Interviewer: The binder covers a mostly helical surface of BEN domain-containing protein 5, where charged side chains border a hydrophobic patch.

The target sequence is MPTEETGSTPKGDSSEPILLQFHTGRRRQVHLGSGIWVDEEKWHQLQVTQGDSKYTKNLAVMIWGTDVLKNRSVTGVATKKKKDAIPKPPLSPHKLSIVRECLYDRIAQETVDETEIAQRLSKVNKYICEKIMDINKSCKNEERREAKYNLQ

The 93-residue minibinder starts as NESSESEESLSERRERRKAMIMAIAEFMDMFMEMLAEAKSSSGGDVDYDKLIEEFKPIVKQLLEEMEKDGVPFDTDRALEILMKVVREYVKQL

The two are predicted to dock like this:
Amino acid sequence: MPTEETGSTPKGDSSEPILLQFHTGRRRQVHLGSGIWVDEEKWHQLQVTQGDSKYTKNLAVMIWGTDVLKNRSVTGVATKKKKDAIPKPPLSPHKLSIVRECLYDRIAQETVDETEIAQRLSKVNKYICEKIMDINKSCKNEERREAKYNLQ
Amino acid sequence: NESSESEESLSERRERRKAMIMAIAEFMDMFMEMLAEAKSSSGGDVDYDKLIEEFKPIVKQLLEEMEKDGVPFDTDRALEILMKVVREYVKQL
């Protein structure tokens, strides 16, 4: 603890201001790219999460949040008939790329089998879609409960 | 390291692999879009083998264009892996 402030320097302290870390307590942030910052403690918890599906779903919530996710589709393409005439807007391709890169880096530490890596990465959209569906199911249940209180 | 380039190639090999896998992921997204459109057009009953045979030449052409643009990976290898991934995906539908 060098109070000499190390006057030497600094640095490695990351691009994040130290002030933010101390003022917010555990609010230190990790930059994932493209201006996306996530809570460092949640990021560390994510790294010990078991399974590609849970990892991907938790990362998507960290990046977009449930409010954004519930109103989007992964690609914007209707998966069934044209009767779903108004497709939801797609998730940002830049943020999707961040998810794929994070999952790639994790899988590549576990295996060098190119086919295995590609197969596991091919499921990212499926996992995010499943998470969006889960979020929307929860929201419908909440709306039904609140509809009981609607007067008039 | 008997091969003088083996350690440098390790870093380049990892980047080449990553580039290939990311391209494969994008082609999988394209396949899933084609599948969704095929299901919409056919009332939900899709001949997956036929769809895969329509998909393959499209991707092969795109990979040839990428090869011409100088991508760092073997496009024949990428196509091979992609088709394995597509067929496995379809088996699980």
């Amino acid at each position: 603890m060098p109070t000499e402030e190390t006057g030497s320097t600094p640095k490695g302290d990351s691009s994040e201001p130290i002030l933010l870390q101390f003022h917010t307590g555990r609010r230190r942030q990790v930059h994932l790219g493209s201006g996306i910052w996530v809570d460092e403690e949640k990021w560390h918890q994510l790294q010990v999460t078991q399974g590609d599906s849970k990892y991907t779903k938790n990362l998507a919530v960290m990046i977009w949040g449930t409010d954004v996710l519930k109103n989007r589709s992964v690609t914007g393409v209707a998966t069934k008939k044209k009767k779903d005439a108004i497709p939801k807007p797609p998730l940002s391709p830049h943020k999707l790329s961040i998810v794929r890169e994070c999952l790639y880096d994790r899988i590549a530490q576990e295996t060098v089998d190119e086919t295995e890596i590609a197969q596991r990465l091919s499921k990212v959209n499926k996992y995010i879609c499943e998470k969006i569906m889960d979020i929307n199911k929860s929201c419908k249940n909440e709306e039904r409960r609140e509809a009981k209180y609607n007067l008039q | 390291n008997e091969s003088s380039e083996s350690e440098e190639s390790l870093s380049e090999r990892r980047e080449r692999r990553k580039a290939m896998i990311m391209a494969i992921a994008e082609f999988m997204d394209m396949f899933m879009e084609m599948l969704a459109e095929a299901k919409s057009s056919s009332g939900g009953d899709v001949d997956y083998d036929k769809l895969i045979e329509e998909f393959k030449p499209i991707v092969k052409q795109l990979l040839e264009e990428m090869e011409k643009d100088g991508v760092p990976f073997d496009t024949d290898r990428a196509l091979e892996i992609l088709m394995k991934v597509v067929r496995e995906y379809v088996k699980q539908l």

What holds them together?

Designer: Mainly the binder's first helix, which lies across target Y104, I117 and A118, while its third helix reaches target E114 and T115. All structures and binding outcomes here are computed predictions, not measurements.

Interviewer: Each candidate alters the reference, the best binder so far. Is R to V at position 77 with I to R at 81 an upgrade or a downgrade?

Designer: A sideways move in predicted binding. These third-helix positions lose a salt bridge and a packing contact with target E114. The binder shifts and its R17 pairs with E114, which may compensate.

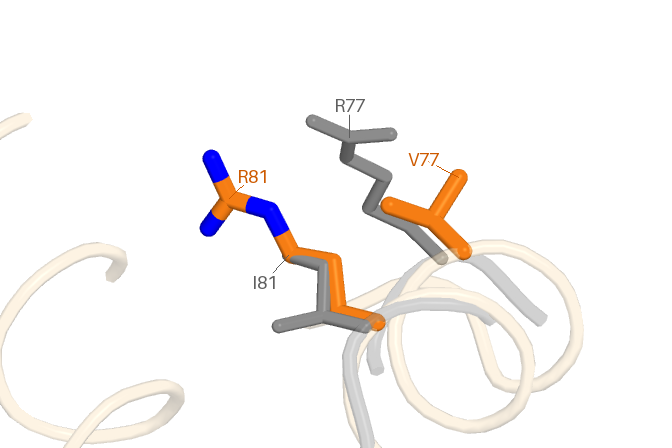
Positions 77 (R to V) and 81 (I to R), with the old binder overlaid on the new pose, old side chains gray, new ones orange, and no target residue (blue in other close-ups) near enough to draw. Only one of the repeated predictions is pictured each time, with dashes for its possible hydrogen bonds; some don't hold up in repeat predictions, and the text doesn't count them.

Interviewer: Do R to I at position 14, R to E at 17 and K to S at 18 destabilize the association?

Designer: Yes, greatly, in the prediction. Binder R14 only grazed the target, but R17 hydrogen-bonded to target Y104, and K18 paired with target E101 and D105. No reliable pose emerges, plausibly because this acidic region loses its positive partners.

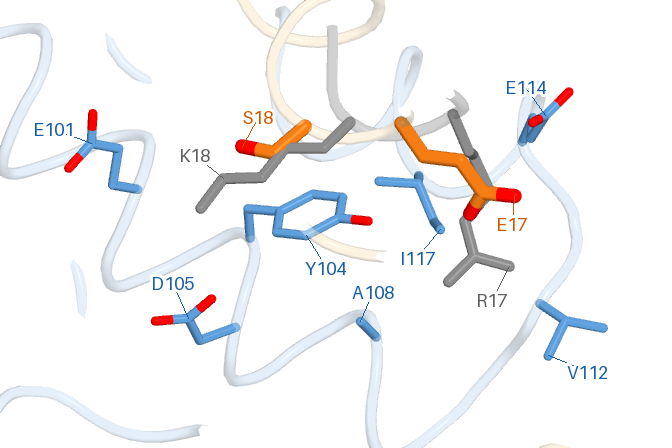
R to E at 17 and K to S at 18, near target E101, Y104, D105 and E114.

Interviewer: Do R to Y at position 17 and I to V at 21 weaken or strengthen binding?

Designer: They sharply weaken predicted binding, leaving the placement uncertain. Binder I21 nestled among target Y104, E114, I117 and A118. Valine may underfill that space, while tyrosine removes a charge beside E114.

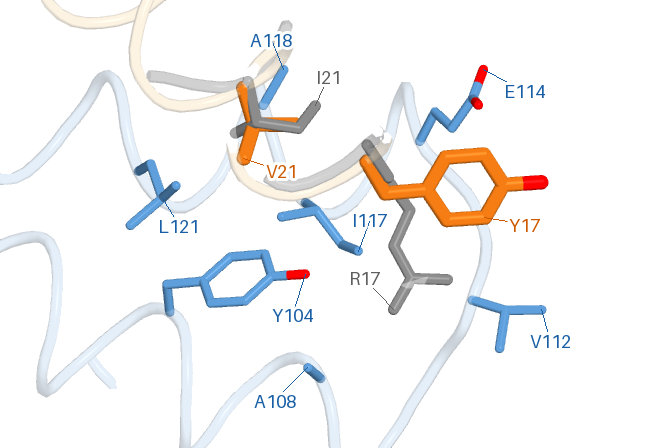
R to Y at 17 and I to V at 21, with target Y104, E114, I117 and A118.

Interviewer: Imagine I to E at position 81 and E to M at 88. How would affinity compare?

Designer: Predicted affinity is far lower. Binder E81 abandons target E114, R77 loses its salt bridge there, and M88 merely brushes target T115. Since arginine at 81 also lost contact without such a penalty, repulsion between glutamates is a possible cause.

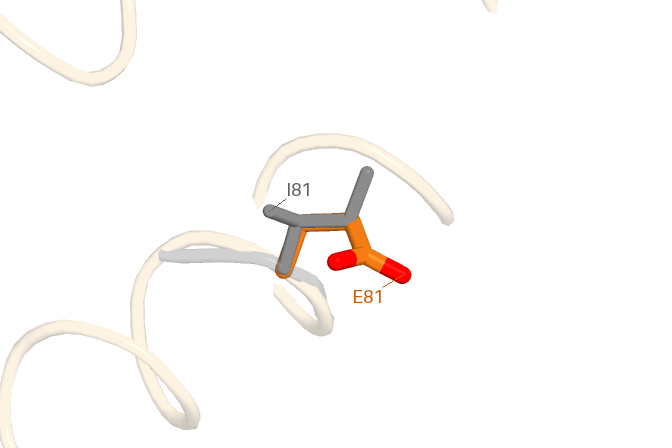
I to E at 81, with the old binder overlaid on the new pose and no target residue near enough to draw.

Interviewer: Is K to A at position 18 with M to I at 20 an upgrade or a downgrade?

Designer: A large predicted downgrade, with no dependable pose. Alanine cannot replace the lysine's salt bridges or its reach along target Y104. Binder M20 lay against target E114, so either substitution could contribute.

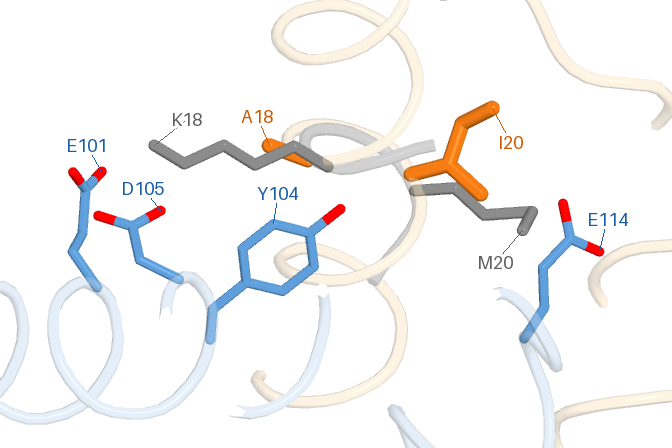
K to A at 18 and M to I at 20, overlaid on the earlier pose beside target E101, Y104, D105 and E114.

Interviewer: Do A to P at position 25, E to I at 33 and I to W at 81 make the complex less stable?

Designer: Much less stable, as modelled. Binder P25 gains packing with target L121 and V124, I33 still meets target V77, and W81 adds target A118. But binder K18 loses its bridge to target D105, and proline may strain the first helix.

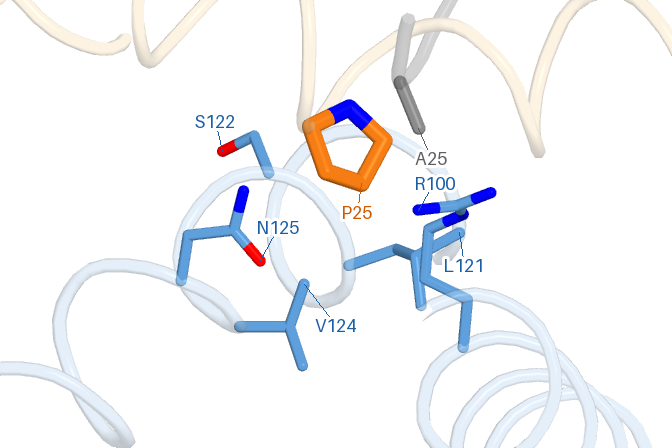
A to P at 25, with target R100, L121 and V124.

Interviewer: Do R to Y at position 17 and S to Q at 40 weaken or strengthen the association?

Designer: They weaken it severely in the prediction, and no trustworthy pose remains. Binder S40 hydrogen-bonded to the backbone of target K80. Tyrosine at 17 is again a suspect, though not isolated.

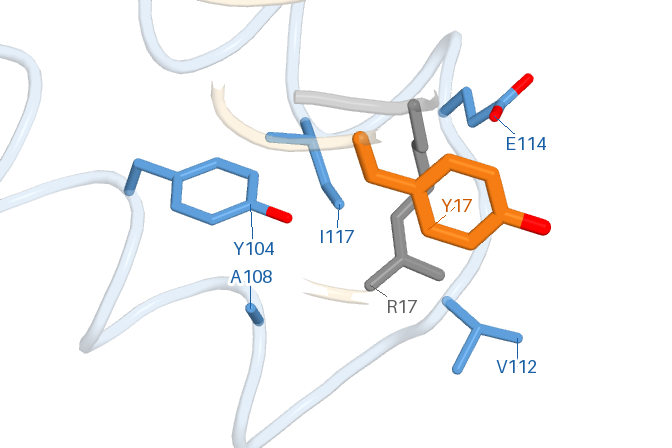
R to Y at 17, beside target Y104, V112 and E114.

Interviewer: How would affinity compare with R to Y at position 17, M to V at 22 and S to D at 40?

Designer: It is expected to be far lower, with the pose unresolved. Besides the changes at 17 and 40, short, branched valine replaces a methionine that stretched across target R100, E101 and Y104, probably sacrificing packing.

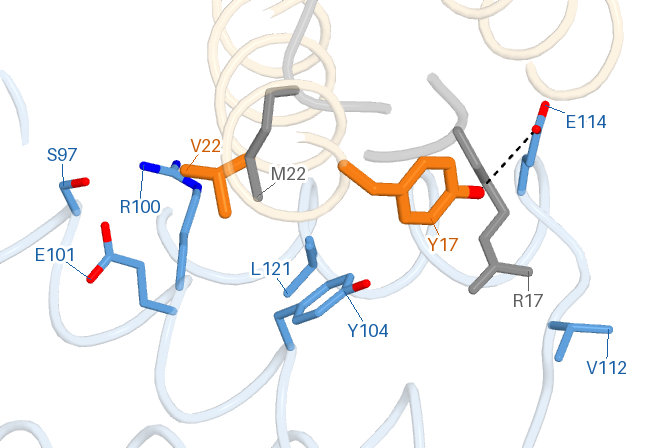
R to Y at 17 and M to V at 22, with target R100, E101, Y104 and E114.

Interviewer: Are S to E at position 11, I to F at 21 and A to M at 25 an upgrade or a downgrade?

Designer: A predicted upgrade, and this candidate becomes the reference. Binder F21 keeps isoleucine's partners with a larger surface. Where alanine only skimmed target R100, M25 presses against R100, A118, L121 and S122. Binder R17 moves its hydrogen bond to the backbone of target V112, and position 11 stays clear. Fuller hydrophobic packing is the likely reason.

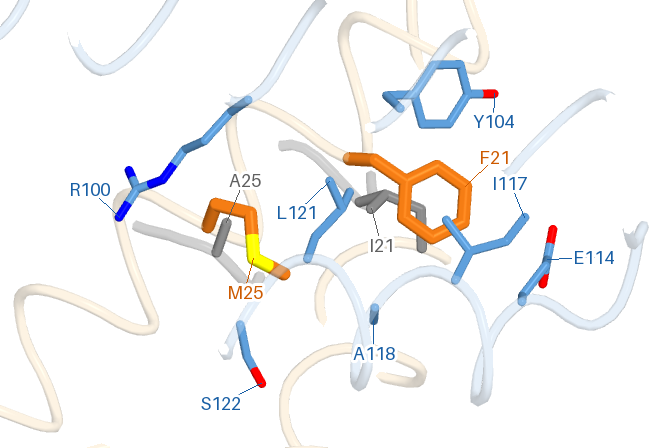
I to F at 21 and A to M at 25, against target R100, Y104, I117, A118 and L121.

Interviewer: Do E to A at position 15 and F to G at 27 destabilize the association?

Designer: No, it is predicted to become more stable, so both carry into a new reference. Neither position touches the target steadily, before or after. Binder K84 gains packing on target T115, but the contacts don't really explain the improvement.

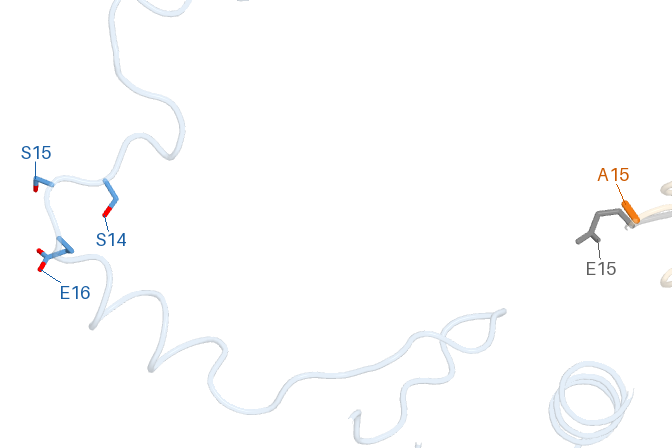
E to A at 15, with target S14, S15 and E16.

Interviewer: Do F to Y at position 21 and K to R at 84 weaken or strengthen binding?

Designer: Neither, by prediction, so the reference stays. Binder Y21 retains the ring's contacts and adds target L121, while R84 hydrogen-bonds to target T115 as lysine did. Binder R17 loses its salt bridge to target E114, perhaps offsetting any gain.

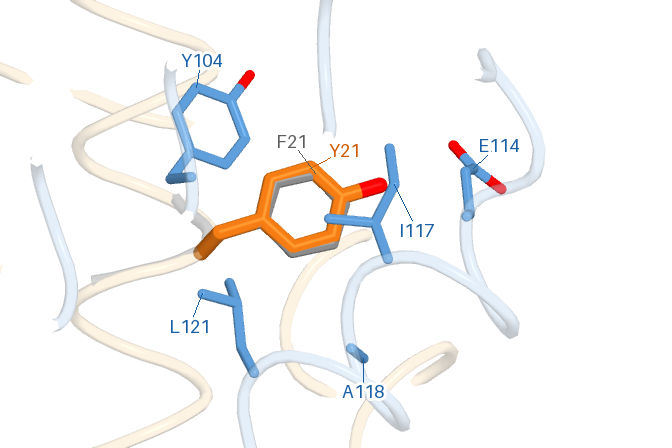
F to Y at 21, among target Y104, E114, I117, A118 and L121.

Interviewer: What about affinity with R to K at position 17 and M to L at 22?

Designer: Predicted affinity is comparable, and the reference stands. Binder K17 only grazes target V112 and E114, which arginine gripped. Binder L22 keeps target R100 and E101 but releases Y104. Preserving charge and hydrophobic character may suffice.

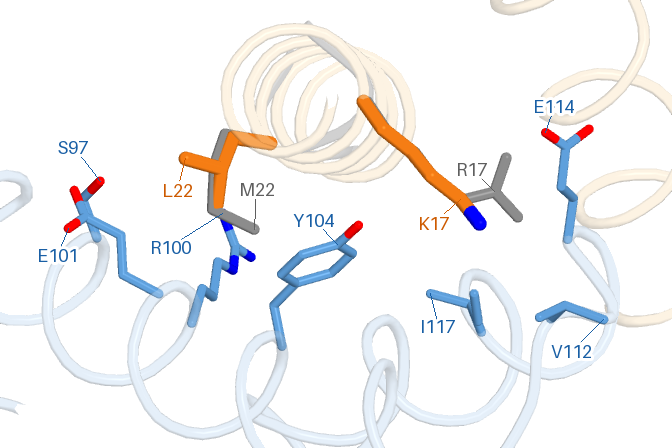
R to K at 17 and M to L at 22, with target R100, E101, Y104, V112 and E114.

Interviewer: Is M to Y at position 25 with I to H at 81 an upgrade or a downgrade?

Designer: A steep predicted downgrade. Binder Y25 hydrogen-bonds to the backbone of target A118, and H81 leaves target E114 for Q119. The binder shifts, losing R17's hydrogen bond and R77's salt bridge. The rigid ring may fit less well than flexible methionine.

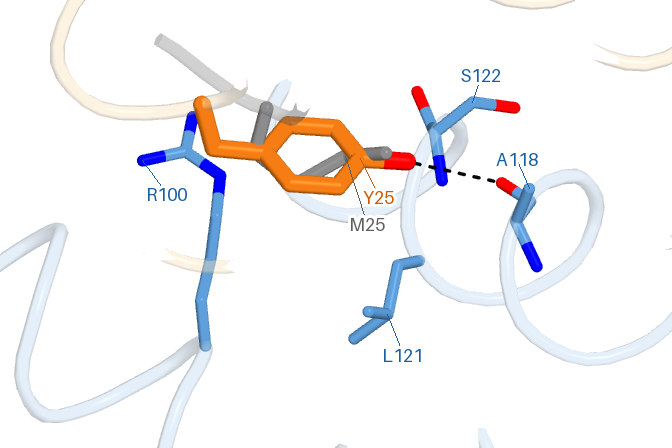
M to Y at 25, with target R100, A118, L121 and S122.

Interviewer: Do K to Q at position 18, K to L at 84 and E to M at 88 reduce stability?

Designer: No, modelled stability is about the same, so they aren't kept. Binder Q18 loses the bridge to target D105 but still lies along target Y104. Binder L84 touches target T115 without a hydrogen bond, and M88 adds packing on target Q119. The charge at 18 seems dispensable in this combination.

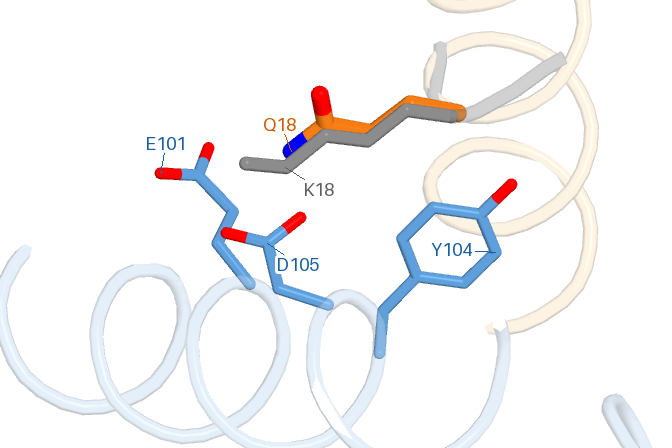
K to Q at 18, beside target E101, Y104 and D105.

Interviewer: Do R to I at position 17, K to T at 18 and F to W at 21 weaken or strengthen the association?

Designer: They greatly weaken it in the prediction. Binder I17 and T18 lose the bridges to target E114 and D105. Binder W21 adds target L121, but the pose shifts and R77 also releases E114. Lost charge and extra bulk could both matter.

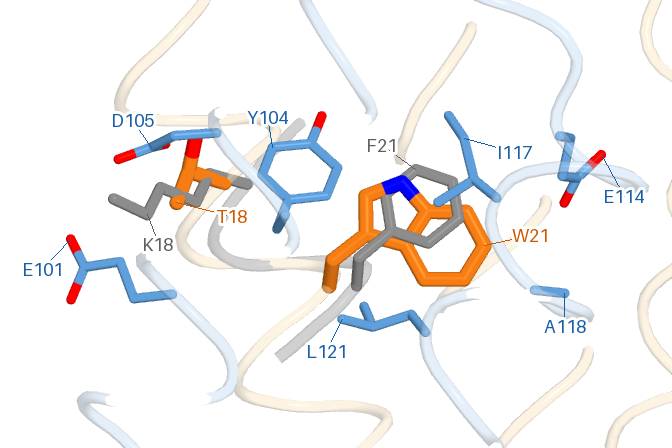
K to T at 18 and F to W at 21, with target Y104, D105, E114 and L121.

Interviewer: Which design comes out best?

Designer: The one carrying E11, A15, F21, M25 and G27. It has a confidently modelled interface and is predicted to bind far better than the start.

Its sequence is NESSESEESLEERRARRKAMFMAIMEGMDMFMEMLAEAKSSSGGDVDYDKLIEEFKPIVKQLLEEMEKDGVPFDTDRALEILMKVVREYVKQL

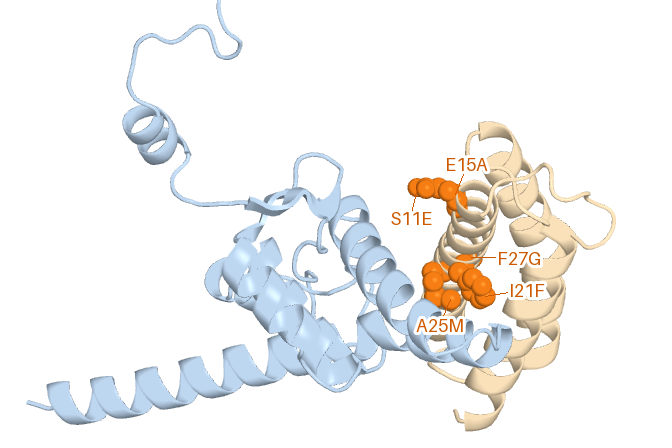
The final complex, target pale blue and binder pale orange, with side chains that differ from the start as orange spheres.

Interviewer: What does this target want from a binder?

Designer: The predictions favor a filled hydrophobic center on the binder's first helix: phenylalanine or tyrosine at 21 against target Y104, I117 and A118, methionine or leucine at 22, and methionine at 25 reaching target L121. Around it, they favor a positive residue at 17 near target E114 and a long polar one at 18. Binder D29 pairs with target R100, while R77, I81 and K84 support the interface at target E114 and T115.

They disfavor combinations with an uncharged or acidic residue at 17, short side chains at 18, 21 or 22, tryptophan at 21, proline or tyrosine at 25, or glutamate at 81. Those substitutions always came with others, so their individual effects remain inferences.